The target was a TPM domain-containing protein from Betaproteobacteria.

Target sequence: MAELSKNQRLWKHFTTTRRVVTRALPDESMALVEKSIGMAERGSSGQVRLVVECHWPLLHVAQQSARSRALEWFSHLRVWDTEYNNGVLIYLLFAERDVEILADRGFNGKVSAAQWEAICQLMESNFREGRFDNGLAEGVAAIGDLLRQHFPADMGKNEQPDRPLIV

Starting minibinder sequence: DDAEEFEELFRELRELAEMLGGDGIIIKMRVRLRGEEPTYVNVNWPDDADPDEKRRFIERALREVYDEVEVSVRRA

In silico complex, binder last:
Amino acid sequence: MAELSKNQRLWKHFTTTRRVVTRALPDESMALVEKSIGMAERGSSGQVRLVVECHWPLLHVAQQSARSRALEWFSHLRVWDTEYNNGVLIYLLFAERDVEILADRGFNGKVSAAQWEAICQLMESNFREGRFDNGLAEGVAAIGDLLRQHFPADMGKNEQPDRPLIV
Amino acid sequence: DDAEEFEELFRELRELAEMLGGDGIIIKMRVRLRGEEPTYVNVNWPDDADPDEKRRFIERALREVYDEVEVSVRRA
């Protein structure tokens, strides 16, 4: 597939307003995803955060990558601040349907880059078909499986808010 | 709010058009929220897109927010 031109990318950011995003992910969809995050964290000591960014400032579109932006959100939300360094951020740049997963250092040597990429592909394939809440829920569930596999926990402590953000 | 989001986007679009320069299409937008003054955006944009497709694309997005939307796109 041909990559979007810089012009095409810019206009996708211009037109992907918050309203467009909240129509695609209305309150009931976000509530479903929030519930999925809670379920994914059940039985583990880890945390999952979700950020949906609608678009970037247009002046940044040509000069910033989704991964670098995801790293900023990872730091800002203190996803690194977990007992076992097992926080995971899902970052969706809605304007480009682009997903980045950032997993903290506790996953080093446990989950390969290919495994993370497969989860991104699962989510993005749903997004291409307009199934945003399903794509997010499935991605979150897959991450939950990894958390239970590698970081099982005694019942019952929530360390961070589960609430997804649309920004 | 939604209109504030577009006001920032309009500002950035004007700045980018000035930085990029060149000819392509001329985009004119007039948008208004009921009871407020209209906002006008006029830019020359270095784009070889079909003007009618670009116009419809922009109109669709603006109509989600503004009560009145007029967009014209033509080749420079």

All structures and binding effects described here were predicted by computation, and none was measured in an experiment.

The first variant carried E12W in the binder's first helix, where the glutamate lay against target P57 and L58 and hydrogen-bonded to the L58 backbone. The mutation was predicted to weaken binding greatly. No reliable bound structure emerged, although losing the backbone bond was a plausible cause.

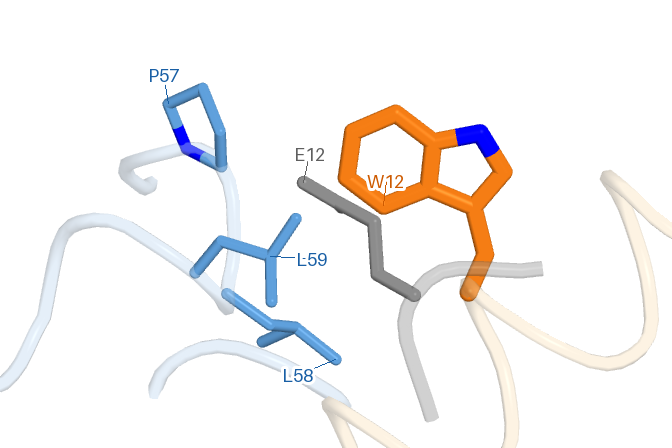
E12W overlaid on the earlier design's pose, with the old side chain in gray, the new one in orange and target P57, L58 and L59 in blue. Here and below, any dashes link polar atoms that lie close in one sampled model; some don't hold up in repeat predictions, and the text doesn't count them.

F6L, also made in the starting design, replaced a first-helix ring that rested on target F14 and T17. It was computed to be unfavorable. The complex was too uncertain to interpret, but leucine may have covered these residues less well than a flat aromatic ring.

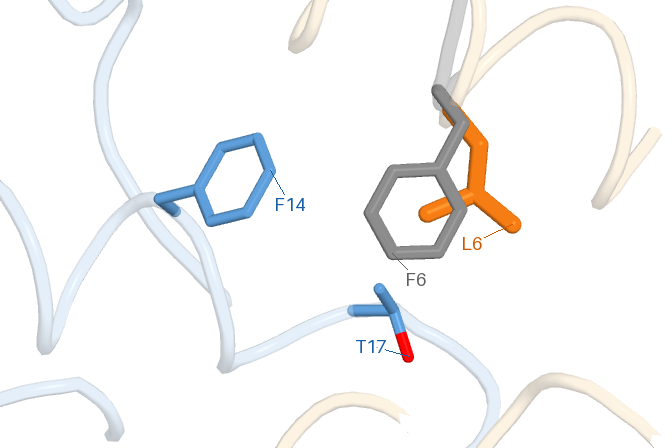
F6L beside target F14 and T17.

In the second helix, I58G removed a side chain that touched target W11. The result was a large predicted loss, with no dependable placement of the binder. Glycine probably gave up nonpolar packing and may also have loosened the helix.

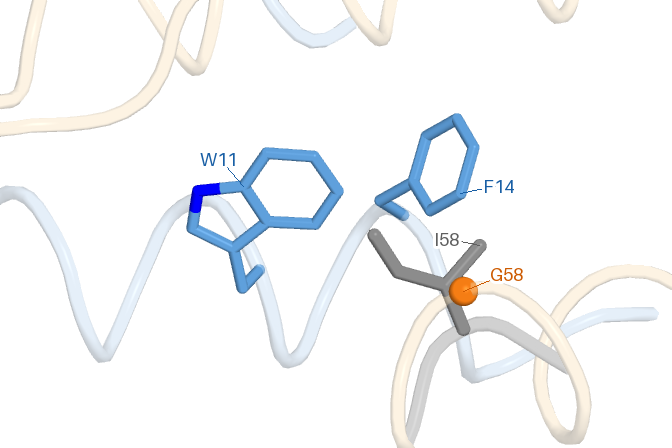
I58G overlaid on the earlier pose, near target W11 and F14.

L13V shortened another neighbor of target W11, this time in the first helix. The calculation strongly disfavored it and left the binding geometry unresolved. Valine's shorter reach and poorer fit to helices could both have contributed.

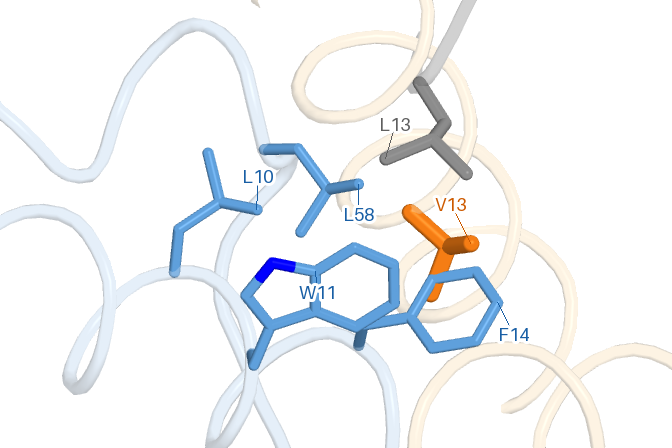
L13V overlaid on the earlier pose, with target L10, W11, F14 and L58.

A61L enlarged a second-helix alanine that sat against target T15. This variant was expected to be a weaker binder than the starting design. Its contacts could not be assigned with confidence, but there may have been too little room for leucine.

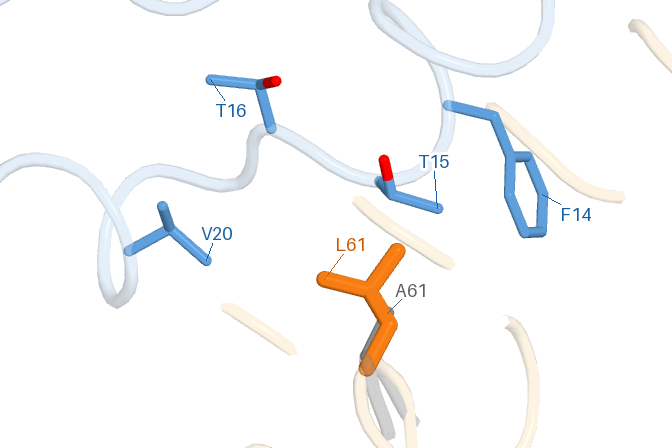
A61L overlaid on the earlier pose, with target F14, T15, T16 and V20.

Near the start of the first helix, D2S replaced an aspartate that formed a salt bridge with target R19. Binding was predicted to weaken sharply. No trustworthy complex was obtained, so the loss of charge pairing was only a likely explanation.

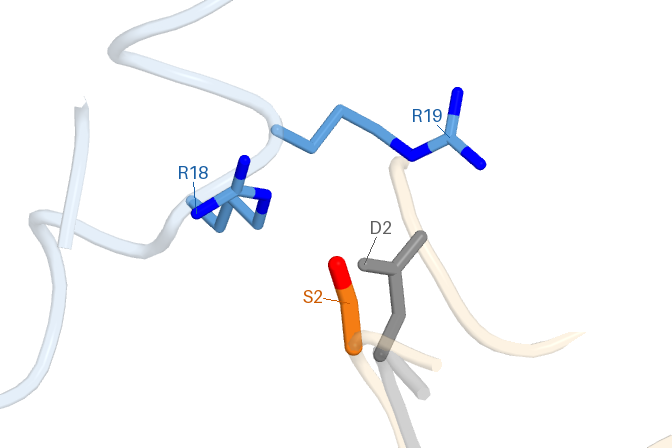
D2S overlaid on the earlier pose, near target R18 and R19.

L9R put arginine where a first-helix leucine contacted target F14, H55 and L58. It was predicted to strengthen binding, and the variant became the best design so far. Arginine kept those contacts and added a hydrogen bond to the F14 backbone, suggesting that its stem substituted for leucine while its tip found a polar partner. Binder D2 also gained a bond to the target R18 backbone and binder M29 reached target F14, while binder E5 lost its contacts with target T17, R18 and H55.

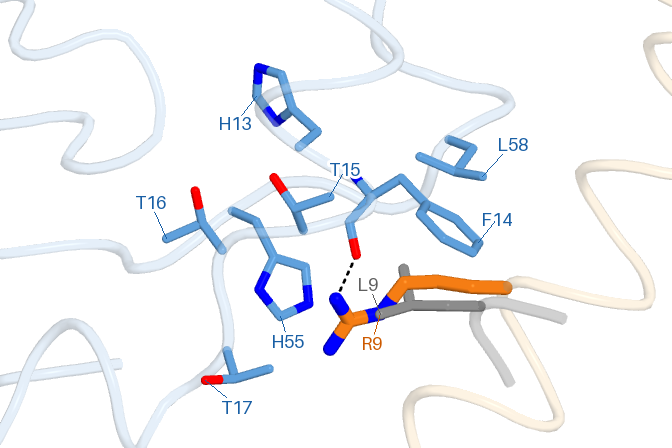
L9R among target residues H13 to T17, H55 and L58.

With L9R in place, F57M exchanged a second-helix phenylalanine lying against target W11 and T15. The calculation favored the mutation, and it was carried forward. Methionine touched the same residues, and binder R9 gained a hydrogen bond to target H55. A flexible chain may have let the surfaces settle together more easily than the rigid ring did.

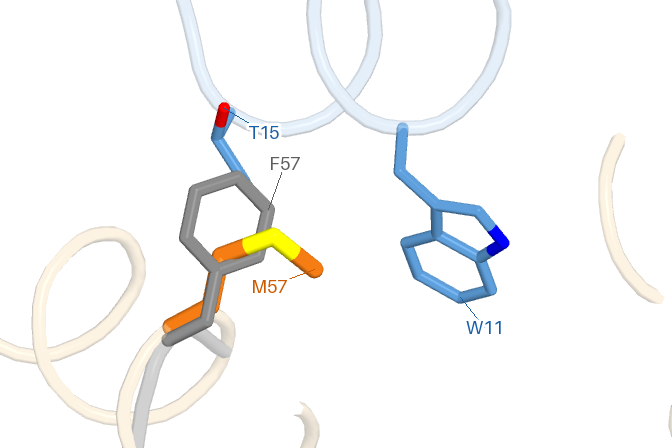
F57M beside target W11 and T15.

L16F was made in the design carrying L9R and F57M, where this first-helix leucine met target L58 and L59. It was computed to be highly unfavorable. The ring kept L59 but traded L58 for target L10. Binder E12 lost its hold on target L59, binder R9 moved its backbone bond from target F14 to H13, and binder E5 regained target T17 and R18. The extra bulk probably shifted the helix away from its fit around target L58 and L59.

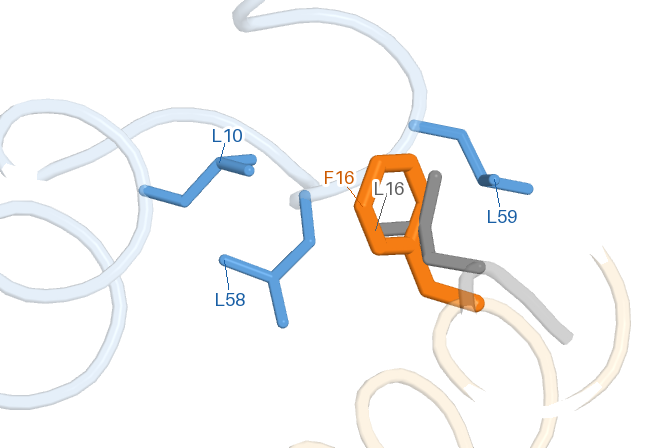
L16F with target L10, L58 and L59.

E12W was then tried in the same background, where the glutamate touched target P57, L58 and L59 and bonded to the backbone of both leucines. A large predicted loss followed. Tryptophan still lay against the leucines, but the hydrogen bonds and the P57 contact disappeared, and binder E15 and L16 lost touch with target L59. Nonpolar bulk apparently could not replace a carboxylate able to accept backbone hydrogen bonds.

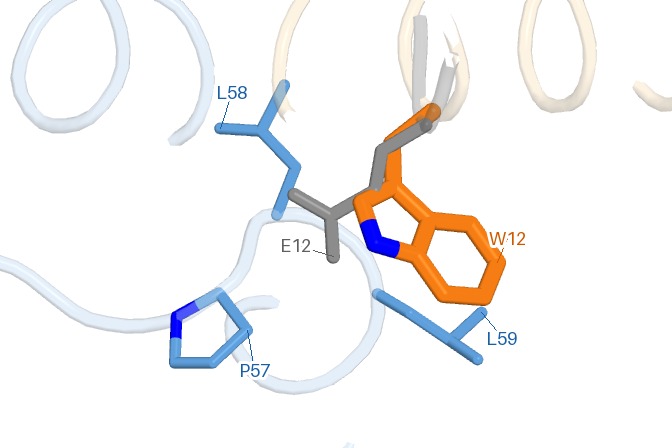
E12W beside target P57, L58 and L59.

L33R changed a binder loop residue that had no persistent contact with the target. It brought a predicted gain and joined L9R and F57M in the best design so far. The arginine made no lasting contact either, although binder D2 now touched target T17 and binder R9 added bonds to the backbone of target H13 and T16. Any effect was presumably indirect, and the contacts did not reveal its route.

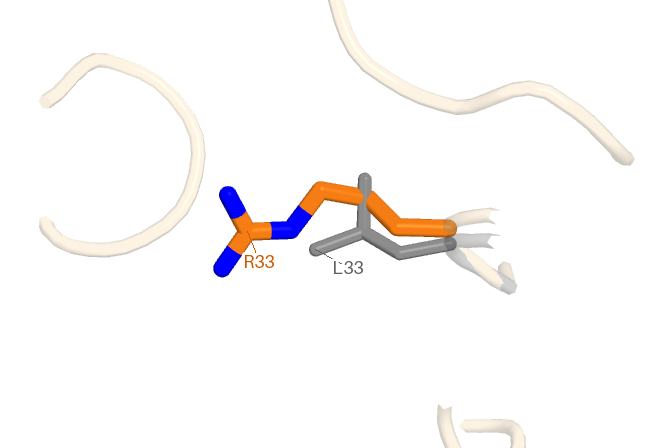
L33R, with no target residue close enough to be drawn.

In that triple mutant, K54L replaced a second-helix lysine that leaned on target W11. Predicted binding was essentially unchanged, and lysine was retained. Leucine also touched W11, suggesting that either hydrocarbon chain could serve. Binder D47 gained contacts with target N7 and W11, as did binder I58 with target F14, while binder D2 lost its bond to the target R19 backbone.

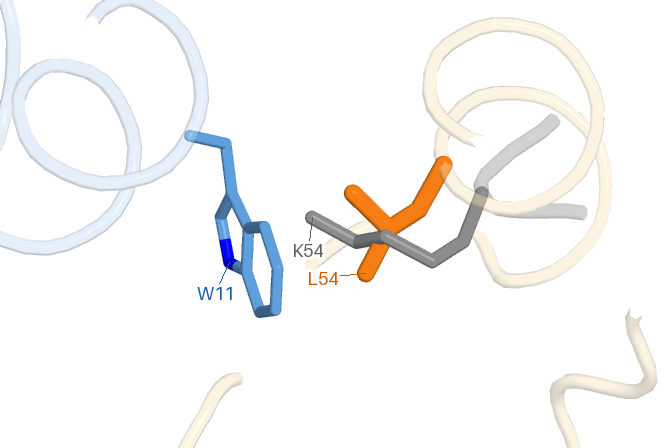
K54L beside target W11.

On the binder's second strand, W45F altered a tryptophan that covered target L10 and W11 and hydrogen-bonded to target N7. The mutation was computed to be about neutral and was not kept. Phenylalanine preserved the packing without the bond, while binder D47 added contacts with N7 and W11 and binder L16 reached L10. The tryptophan's hydrogen bond therefore seemed dispensable, or was compensated nearby.

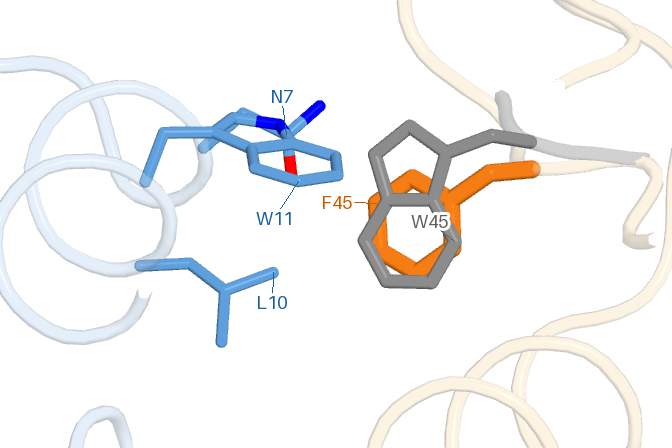
W45F with target N7, L10 and W11.

L13V was revisited in the best design so far, where the leucine still contacted target W11. The variant was expected to be a weaker binder. Valine touched both target W11 and F14, and binder M29 and D47 gained packing, but binder R9 lost its bonds to the backbone of target H13 and T16. The shorter, branched side chain may have reseated the helix at the expense of those bonds.

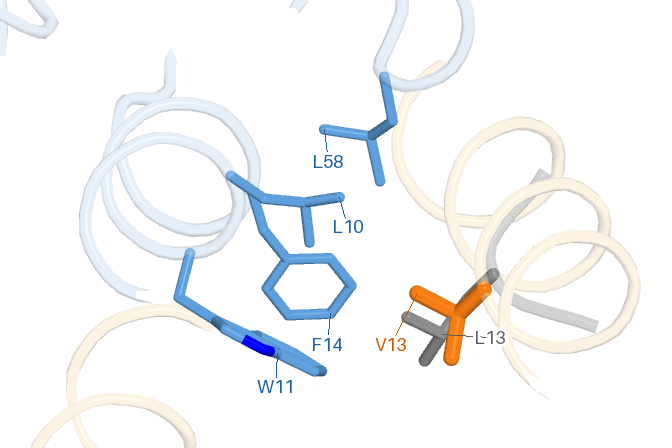
L13V among target L10, W11, F14 and L58.

F6D placed a charge where the binder's phenylalanine lay over target F14 and T17. This was strongly disfavored by the calculation. Aspartate made no stable target contact, and binder D2 exchanged its packing on target T17 and its bonds to the R18 and R19 backbone for a salt bridge with R19. Together with F6L, this suggested that the site needed a broad nonpolar face.

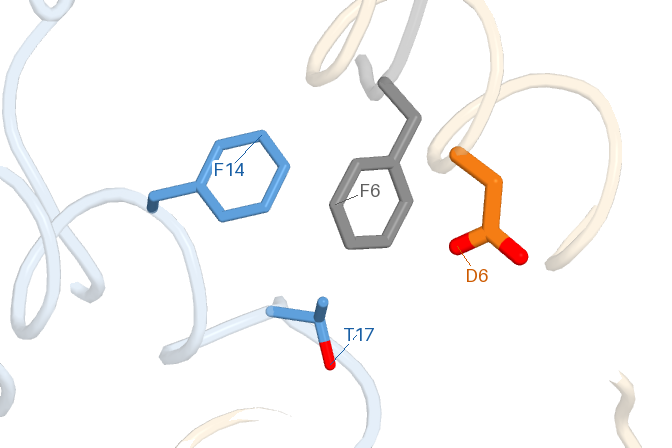
F6D near target F14 and T17.

M57E changed the methionine introduced earlier, which contacted target W11 and T15. There was no appreciable predicted change, so methionine stayed. Glutamate kept only the T15 contact, while binder D47 gained packing against target N7. Contact with W11 thus appeared optional here, and the benefit of F57M may have come mainly from removing the ring.

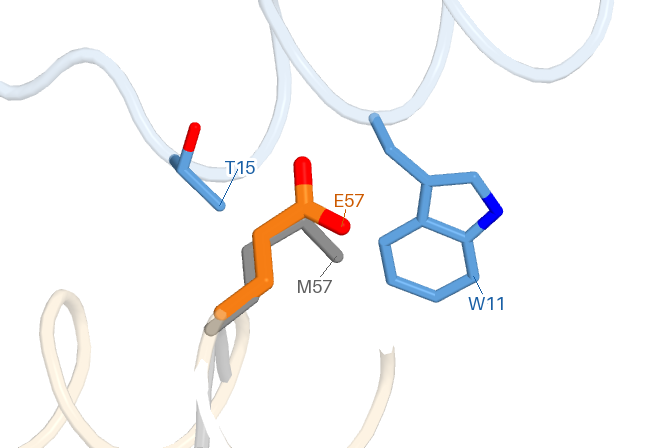
M57E beside target W11 and T15.

A61F put an aromatic ring in place of the alanine facing target T15. It was predicted to weaken binding substantially. The ring still touched T15 and binder L16 reached target L10, but binder D2 again gave up target T17 and the R18 and R19 backbone for an R19 salt bridge. As with A61L, a larger side chain probably interfered with the close approach of binder and target.

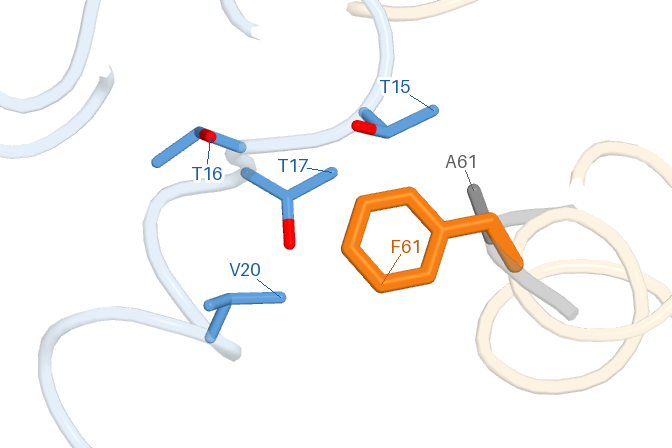
A61F with target T15, T16, T17 and V20.

The best design overall combined L9R, L33R and F57M. It had a confidently modelled interface and was expected to be a much stronger binder than the starting design.

Final sequence: DDAEEFEERFRELRELAEMLGGDGIIIKMRVRRRGEEPTYVNVNWPDDADPDEKRRMIERALREVYDEVEVSVRRA

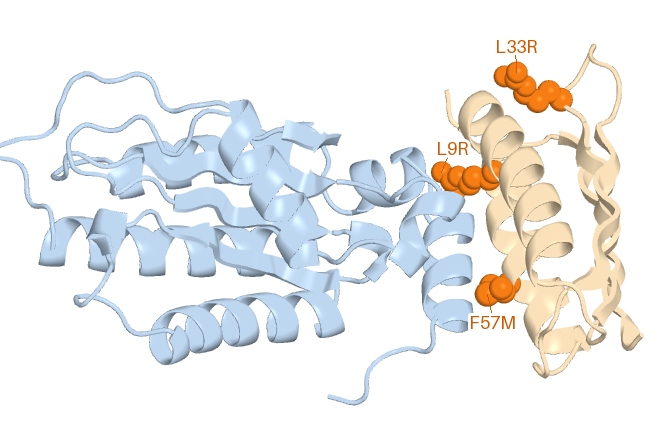
The whole final complex, with the target in pale blue, the binder in pale orange and the L9R, L33R and F57M side chains as orange spheres.

Taken together, the predictions favored a binder that covered target W11 and F14 with nonpolar side chains. Binder L13, I27, W45 and I58 surrounded W11, while binder F6, F10 and M29 met F14, although positions 10, 27 and 29 were never varied. Among the residues tried, the calculation preferred phenylalanine at binder position 6, leucine at 13 and isoleucine at 58. It accepted tryptophan or phenylalanine at 45 and lysine or leucine at 54, and favored a flexible chain over a ring at 57.

Around this core, the predictions favored polar side chains that reached the target's backbone. Binder R9 bonded to target H13, F14 and T16, binder E12 to target L58 and L59, and binder D2 to target R18 and R19. Arginine at binder position 33 was also favored, for no clear structural reason. The changes to avoid, according to the calculation, were added bulk at binder positions 12, 16 and 61, smaller side chains at 6, 13 and 58, and removal of the carboxylate at 2.